An antibody Fv modelled against YloU from Nesterenkonia sandarakina

The target, alkaline shock family protein YloU (possibly one domain of it): MEVVRREFARGPSVELTTPAGHTYAMLLAALRAEVRAVVDAELGVQARRVHVLELDQDTMTIDLRLSVTMSSHSSISDLQVRLRAGITVRLREAAGLRTRTLDLIAEDIYDE

The starting Fv: VH: EVQLVESGGGLIQPGGSLRLSCAASGFTFSKAFMSWVRQAPGKGLEWVSVIDNRGKTAYADSVKGRFTISRDNSKNTLYLQMSSLRAEDTAVYYCARLKLMVPEYWGQGTMVTVSS VL: DIQMTQSPFTLSASVGDRVTITCRASQSILSNLNWYQQKPGKAPKLLIYAASSLQSGVPSRFSGSESGTDFTLTISSLQPEDFATYYCQQNFEPPWTFGQGTKVEIK

Folding the sequences together gives this model.
């Protein structure tokens, strides 16, 4: 059995502009995946939902809302500082986007 | 009372492999975050690795790719699988239980010596 | 990586002295700074967590404080059992890093 991997243009996408003025398209699912990867690298935290609240293509800025589950070991204030820093770097490198707002919501705190 | 007992240390040649164990008791192991910290003879402390209660891990750059932290919650045991050992890995290896991301309780350590 | 610079490396003191050890982080770590005591041949023991919170069972002569990226451990009146090596440690982000240690010796 052959596993076929294909590039798909699925779901909503956004046009982004490089500093040189070239445009390209990126899936919103790909943006969410980049953000989720930063969250899921954190100890004691799992991403639940990644919401793109706004993406402004003229200013190349993005507003995010993250909902997570987190252990009682974690500090939400420390987590927000680390996540904002990590997501800002990740999205700038992956998509040339600046992160404007980051809303962090702890939907559940587990003691597992 | 909390007890952490490390074992599996010994003398090994460079390039060799060794697995450390840490037997835990006196707390709910499956809920705990656990860490390894080492101390070379006459030197300071160096964090090695951490594992959370769901199996997520982080490593110091000096050991990434060579060491693997793991846990067996049915046996209340933390492991450190070490491979491609080097002379600079010579140290006492401590097992620690974390509280609020703080290495709170420490075992007495097991000595690993990497020498020809 | 966050470097923790600890001073002094060695400190000579007498019983009853006030002892102060400092630790500087190379960047902001908020209050994620811990202090440990280690005696020869023994595992480290947590004294202070979150910069200033005293661990259960630790005598009240130990205290911690912070100002920006500077952190201080104070022993208000040194006791014979306090001769040991002290380490600071940041747990803000991996790799978690320790200061190089301060040995407190009898004068």
């Amino acid at each position: 059995m052959e596993v076929v991997r294909r590039e798909f243009a699925r779901g909503p996408s956004v046009e982004l502009t490089t500093p040189a003025g070239h445009t390209y398209a990126m899936l919103l699912a790909a943006l969410r995946a980049e953000v989720r990867a930063v969250v899921d690298a954190e100890l004691g935290v799992q991403a639940r939902r990644v919401h793109v609240l706004e993406l402004d293509q003229d200013t190349m800025t993005i507003d995010l809302r993250l909902s997570v589950t987190m252990s009682s070991h974690s500090s939400i204030s420390d987590l927000q500082v680390r996540l904002r820093a990590g997501i800002t770097v990740r999205l700038r490198e992956a998509a040339g986007l600046r992160t404007r707002t980051l809303d962090l919501i702890a939907e559940d705190i587990y003691d597992e | 009372e909390v007890q952490l007992v490390e074992s599996g240390g010994g003398l090994i040649q460079p390039g060799g492999s060794l697995r450390l164990s840490c037997a835990a008791s006196g707390f709910t192991f499956s809920k705990a975050f656990m860490s390894w910290v080492r101390q070379a003879p006459g030197k300071g402390l160096e964090w090695v690795s951490v594992i959370d209660n769901r199996g997520k891990t982080a490593y110091a750059d000096s050991v990434k790719g060579r060491f693997t932290i793991s846990r067996d919650n049915s046996k209340n045991t933390l492991y450190l699988q070490m491979s491609s050992l080097r002379a600079e890995d010579t140290a006492v290896y401590y097992c620690a239980r974390l509280k609020l991301m703080v290495p709170e309780y420490w075992g007495q350590g097991t000595m690993v010596t990497v020498s020809s | 990586d966050i470097q923790m610079t600890q001073s002094p490396f060695t400190l000579s003191a007498s019983v009853g002295d006030r002892v102060t050890i400092t630790c500087r982080a190379s960047q902001s770590i908020l209050s994620n700074l811990n202090w440990y005591q280690q005696k020869p041949g023994k595992a480290p023991k947590l004294l202070i967590y979150a910069a200033s919170s005293l661990q259960s069972g630790v005598p009240s002569r130990f205290s911690g404080s912070e100002s920006g990226t500077d952190f201080t451990l104070t022993i208000s009146s040194l006791q014979p059992e306090d001769f040991a090596t002290y380490y600071c440690q940041q747990n803000f982000e991996p790799p978690w890093t320790f200061g190089q240690g301060t040995k407190v010796e009898i004068k």

The site included the target's D40 to Q46 stretch, which ran from a helix through a loop into a strand, along with S71 to S74, the helical residues D78, V81 and R82, and Y110 to E112 at the C-terminus. VH covered most of it, while VL lay against D78, V81 and R82. Numbering is sequential along each chain rather than by an antibody scheme. Binder residues carry VH or VL, and the rest are the target's.

All structures, and every verdict on whether binding rose, fell or held, came from computation rather than measurement. Each step made one substitution in the template, the best design up to that point.

Introduced into the starting template, VH L98F produced a large predicted loss in binding. The leucine, in CDR-H3, had only grazed H73, and with phenylalanine the complex could no longer be placed with confidence. So slight a contact hardly explains the loss. The leucine may have mattered more for the shape of its own loop.

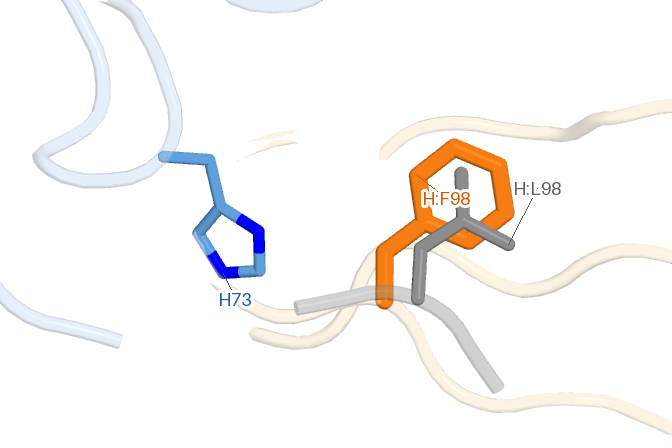
VH L98F beside target H73, with the old side chain in gray, the new one in orange and target residues in blue. Here and below, any dashes link polar atoms that lie close in one sampled model; some don't hold up in repeat predictions, and the text doesn't count them.

VH K31H amounted to a predicted downgrade to binding. This CDR-H1 lysine had rested against E112, whereas the histidine variant gave no reliable pose. A long, positive side chain probably suited the acidic end of the target better than a shorter, mostly neutral ring, although no salt bridge had been seen.

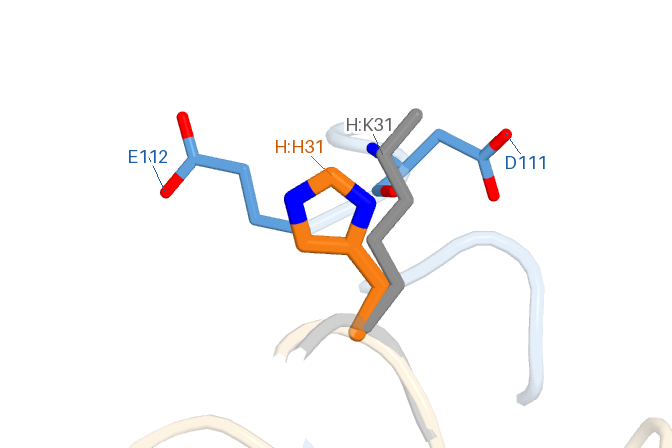
VH K31H laid onto the template's pose, with target D111 and E112.

The binder carrying VH S30T was computed to bind comparably to the template. The serine, also in CDR-H1, had just brushed E112, and threonine made no consistent contact. Nearby, VH N53 lost its hydrogen bond to the E112 backbone, and VH R54 lost both its hydrogen bond to Q46 and its salt bridge with E112. That these could go at no evident cost suggested they were not decisive. The serine was kept.

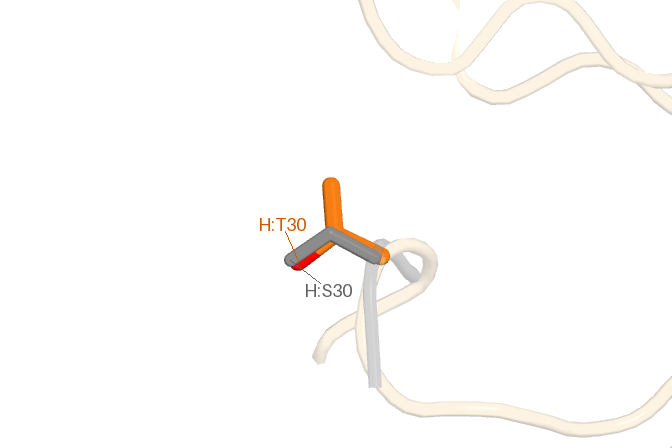
VH S30T, with no target residue near enough to be drawn.

Versus the template, VH F33M was predicted to be much the weaker binder. The CDR-H1 phenylalanine had packed against L43, G44, S71 and H73, bridging two segments of the target. With methionine, no dependable arrangement emerged. Hydrophobicity alone was apparently insufficient, and a broad, rigid ring may have been needed to meet both segments at once.

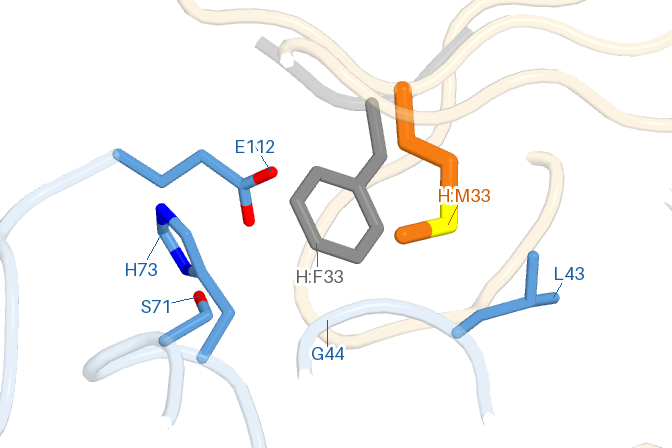
VH F33M with target L43, G44, S71, H73 and E112.

In simulations of the complex, VH K56R was predicted to bind far less favorably than the template. The CDR-H2 lysine had hydrogen-bonded to the backbone of D40, E42 and V45, while the arginine variant's position on the target was uncertain. The charge was conserved, so geometry was the likely problem. A compact ammonium group can donate to carbonyls all around it, an arrangement that a wide, flat guanidinium cannot easily copy.

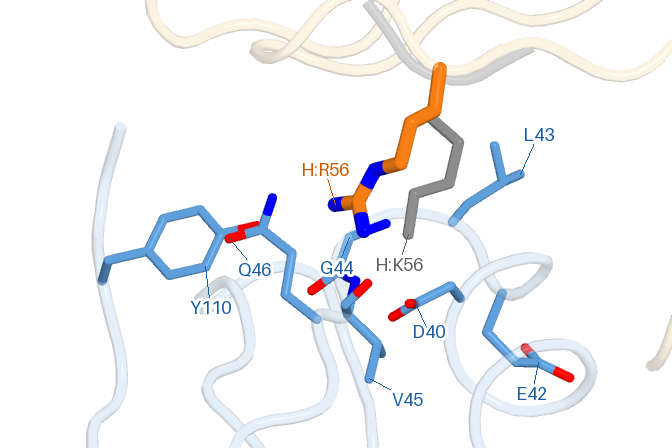
VH K56R laid onto the template's pose, with the target's D40, E42 to Q46 and Y110.

Placed in the template, VH D52F brought a large loss in computed binding. The aspartate, in CDR-H2, had made a hydrogen bond to the backbone of G44, and the variant had no convincing binding mode. Glycine leaves its backbone accessible to a short polar partner. Phenylalanine's side chain could not supply that bond, and it probably crowded the loop as well.

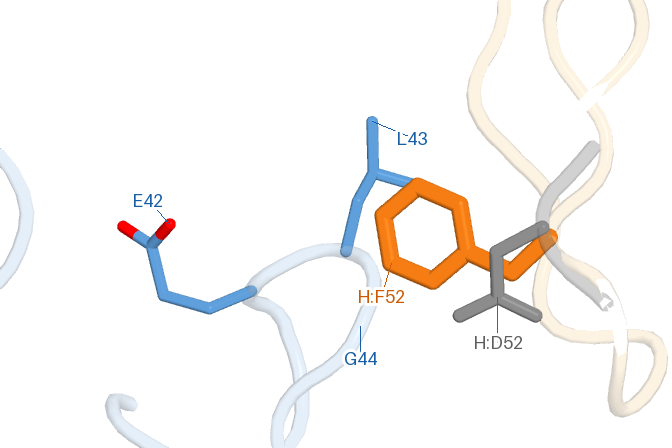
VH D52F laid onto the template's pose, with target E42, L43 and G44.

VL E93I counted as an upgrade to predicted binding. Despite its complementary charge, the CDR-L3 glutamate had made only glancing contact with R82, whereas isoleucine packed against that residue. Arginine offers a hydrocarbon stem as well as a charged tip, and nonpolar packing was presumably worth more here than an acid that formed no salt bridge. This variant became the template.

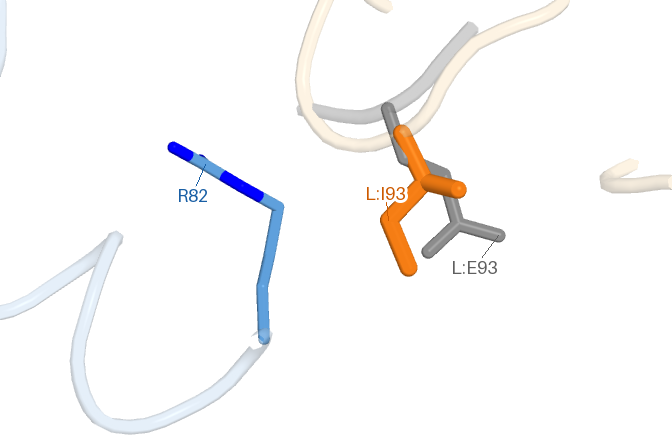
VL E93I with target R82.

The binder carrying VH M101L was computed to bind unfavorably compared with the new template. The CDR-H3 methionine had packed against L43, but leucine only skimmed L43 and H73. Being shorter and branched, it probably could not reach the target's leucine as snugly as the flexible methionine had.

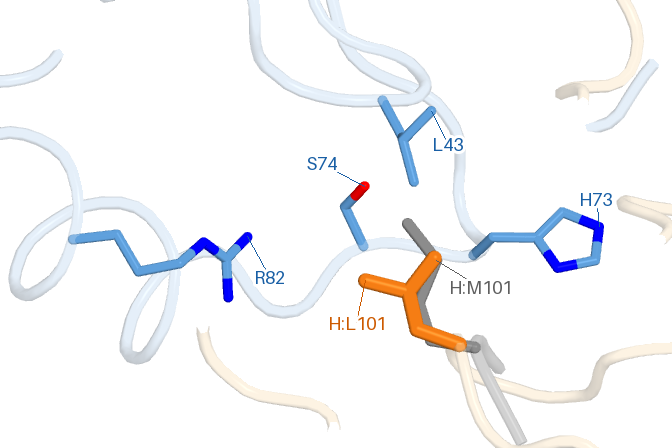
VH M101L with target L43, H73, S74 and R82.

Set against the template, VL L30H was expected to be the weaker binder. The CDR-L1 leucine had lain against both D78 and V81, one turn apart on the target helix. Histidine kept the V81 contact but lost D78, and formed no hydrogen bond in exchange. The aliphatic side chain seemed the better fit for this helical face.

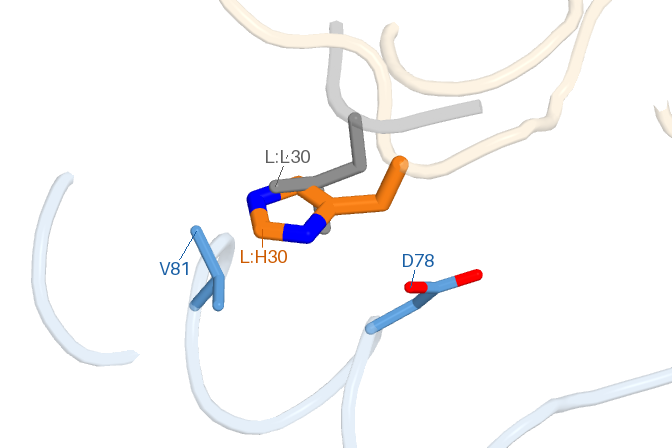
VL L30H with target D78 and V81.

In the modelled complex, VL F92K bound much less favorably than the template. In the template, this CDR-L3 phenylalanine covered D78, V81 and R82, and its backbone hydrogen-bonded to R82. The lysine variant could not be positioned reliably. Lysine might in principle have paired with D78, but it lacked the ring's broad surface and would have brought positive charge near R82.

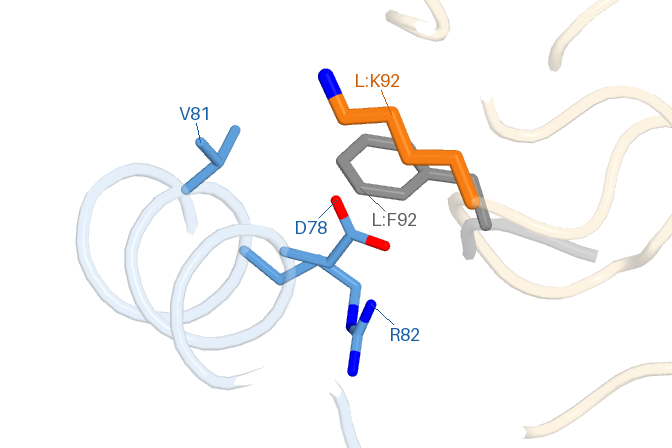
VL F92K with target D78, V81 and R82.

Introduced at the same position, VL F92T produced a steep drop in predicted binding. The phenylalanine's contacts with the helix gave way to an uncertain pose. Threonine is uncharged, so repulsion from R82 could not be a general explanation at this position, and lost packing looked more likely.

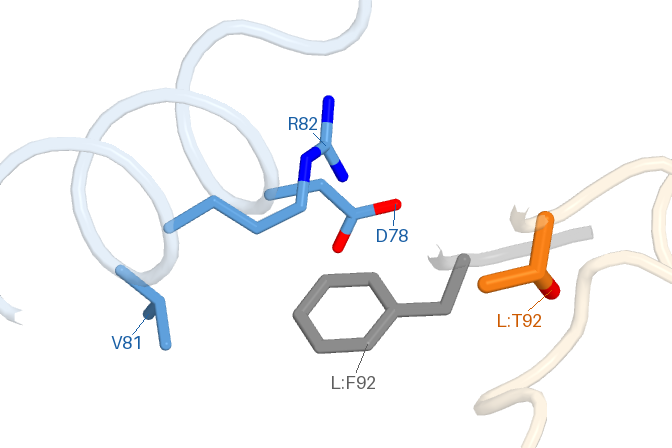
VL F92T with target D78, V81 and R82.

VL F92S was a severe downgrade to computed binding, again with no trustworthy pose. Serine was too small to span D78, V81 and R82 as the ring had. All three replacements retained the backbone group that had bonded to R82, which suggested that the bond was insufficient without a large nonpolar side chain to seat the loop.

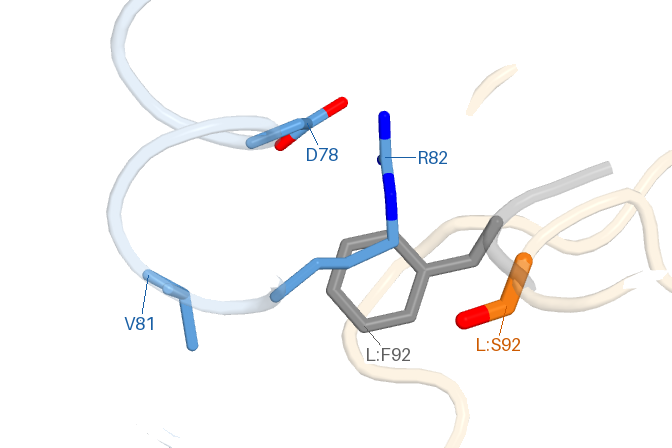
VL F92S with target D78, V81 and R82.

The binder carrying VH L98N was computed to bind very unfavorably compared with the template. The leucine's marginal contact with H73 again offered little explanation, and the variant did not settle into a credible pose. Since both a larger aromatic residue and a polar one of similar size had fared badly, leucine's shape and hydrophobicity may together have supported CDR-H3.

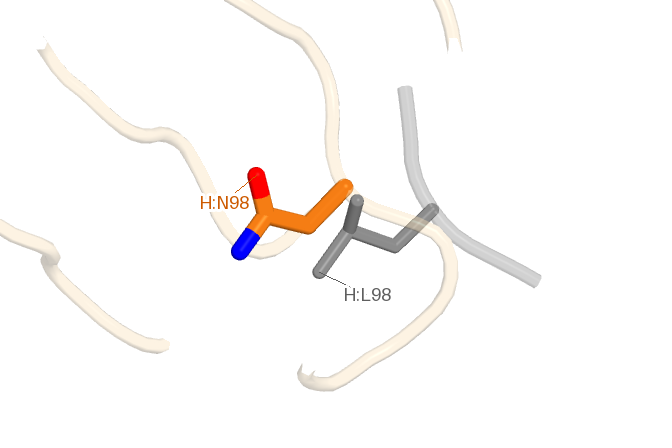
VH L98N, with no target residue near enough to be drawn.

Versus the template, VH L100F was probably an equally good binder, going by the prediction. Leucine at this CDR-H3 position had packed against H73, and phenylalanine did the same. There was evidently room for a ring, but it found no additional partner, and the substitution was not carried forward.

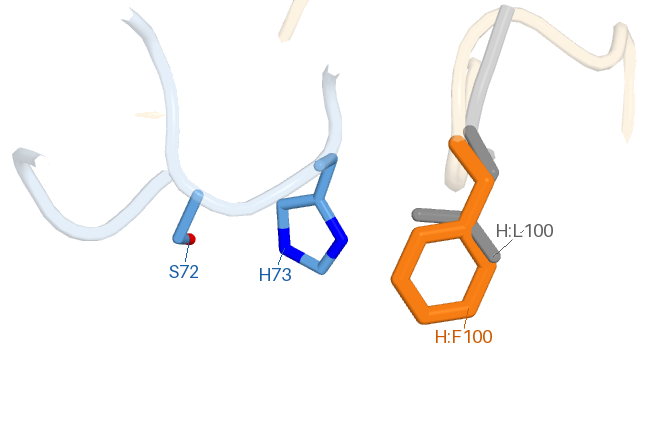
VH L100F with target S72 and H73.

In simulations, VH L100K was predicted to bind more favorably than the template. The leucine's packing on H73 was replaced by a hydrogen bond from the lysine to the S72 backbone, and another from the lysine's own backbone to H73. The latter had been present in the starting design but was not seen in the current template. The gain plausibly came from a long donor reaching backbone that neither nonpolar side chain could bond to. This variant became the template, with VL E93I retained.

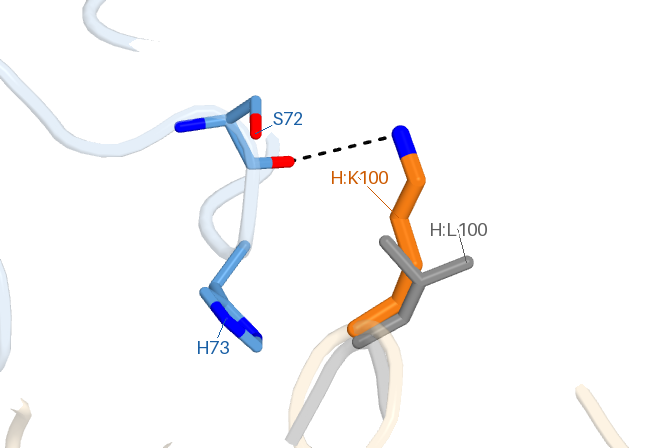
VH L100K with target S72 and H73.

Added to that template, VH M101R produced a loss in predicted binding. Where methionine had packed against L43, arginine lay against H73 and came close to the like charge of R82. In addition, VH F33 lost its contacts with G44 and S71, and VL F92 lost its backbone hydrogen bond to R82. Repulsion may have unsettled the interface, but what the leucine and arginine variants shared was the loss of firm packing on L43. The methionine stayed.

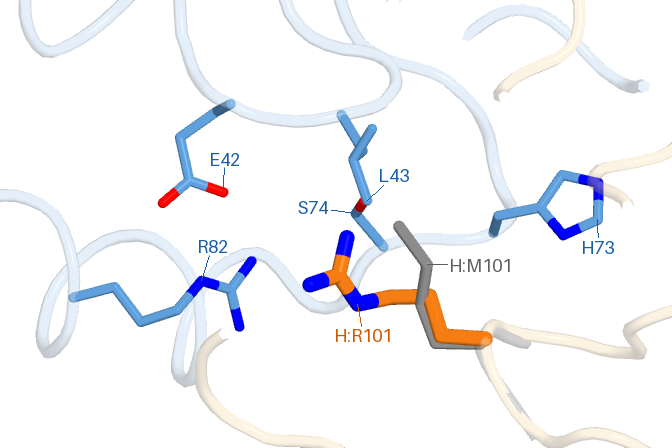
VH M101R with target E42, L43, H73, S74 and R82.

The best design overall carried VL E93I + VH L100K. It was predicted to bind far better than the starting Fv, with moderate confidence in the modelled interface.

Its sequence: VH: EVQLVESGGGLIQPGGSLRLSCAASGFTFSKAFMSWVRQAPGKGLEWVSVIDNRGKTAYADSVKGRFTISRDNSKNTLYLQMSSLRAEDTAVYYCARLKKMVPEYWGQGTMVTVSS VL: DIQMTQSPFTLSASVGDRVTITCRASQSILSNLNWYQQKPGKAPKLLIYAASSLQSGVPSRFSGSESGTDFTLTISSLQPEDFATYYCQQNFIPPWTFGQGTKVEIK

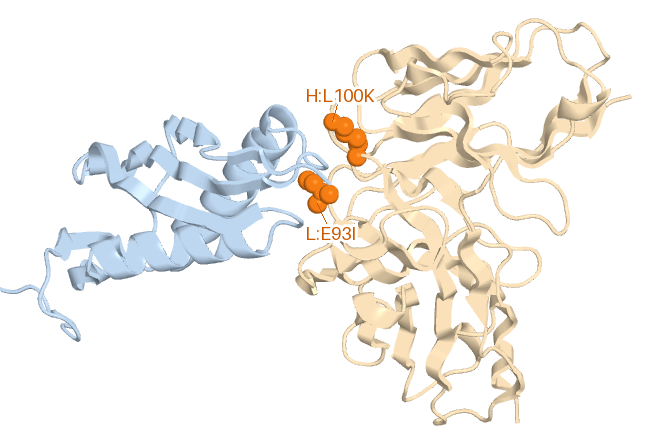
The whole final complex, with the target in pale blue, the Fv in pale orange and the side chains of VL E93I + VH L100K as orange spheres.

On this target, the predictions favored nonpolar packing on two patches. Around L43, that meant an aromatic ring at VH 33, reaching across to S71 and H73, and a long, flexible methionine at VH 101. On the helix bearing D78, V81 and R82, it meant leucine at VL 30, phenylalanine at VL 92 and isoleucine at VL 93. VH V50 against L43 and the hydrogen bond from VL N32 to D78 completed these patches, though neither was tested.

For the exposed target backbone, the predictions favored polar side chains of the right reach: aspartate at VH 52 for G44, lysine at VH 56 for D40, E42 and V45, and lysine at VH 100 for S72. Lysine was also preferred at VH 31 beside E112, and leucine at VH 98 despite its slight contact. The predictions argued against small or polar replacements for the packing residues, aromatic bulk at VH 52 or VH 98, and arginine at VH 101 near R82. Even conservative exchanges, such as lysine to arginine at VH 56 or methionine to leucine at VH 101, were disfavored, so shape appeared to matter as much as chemical class.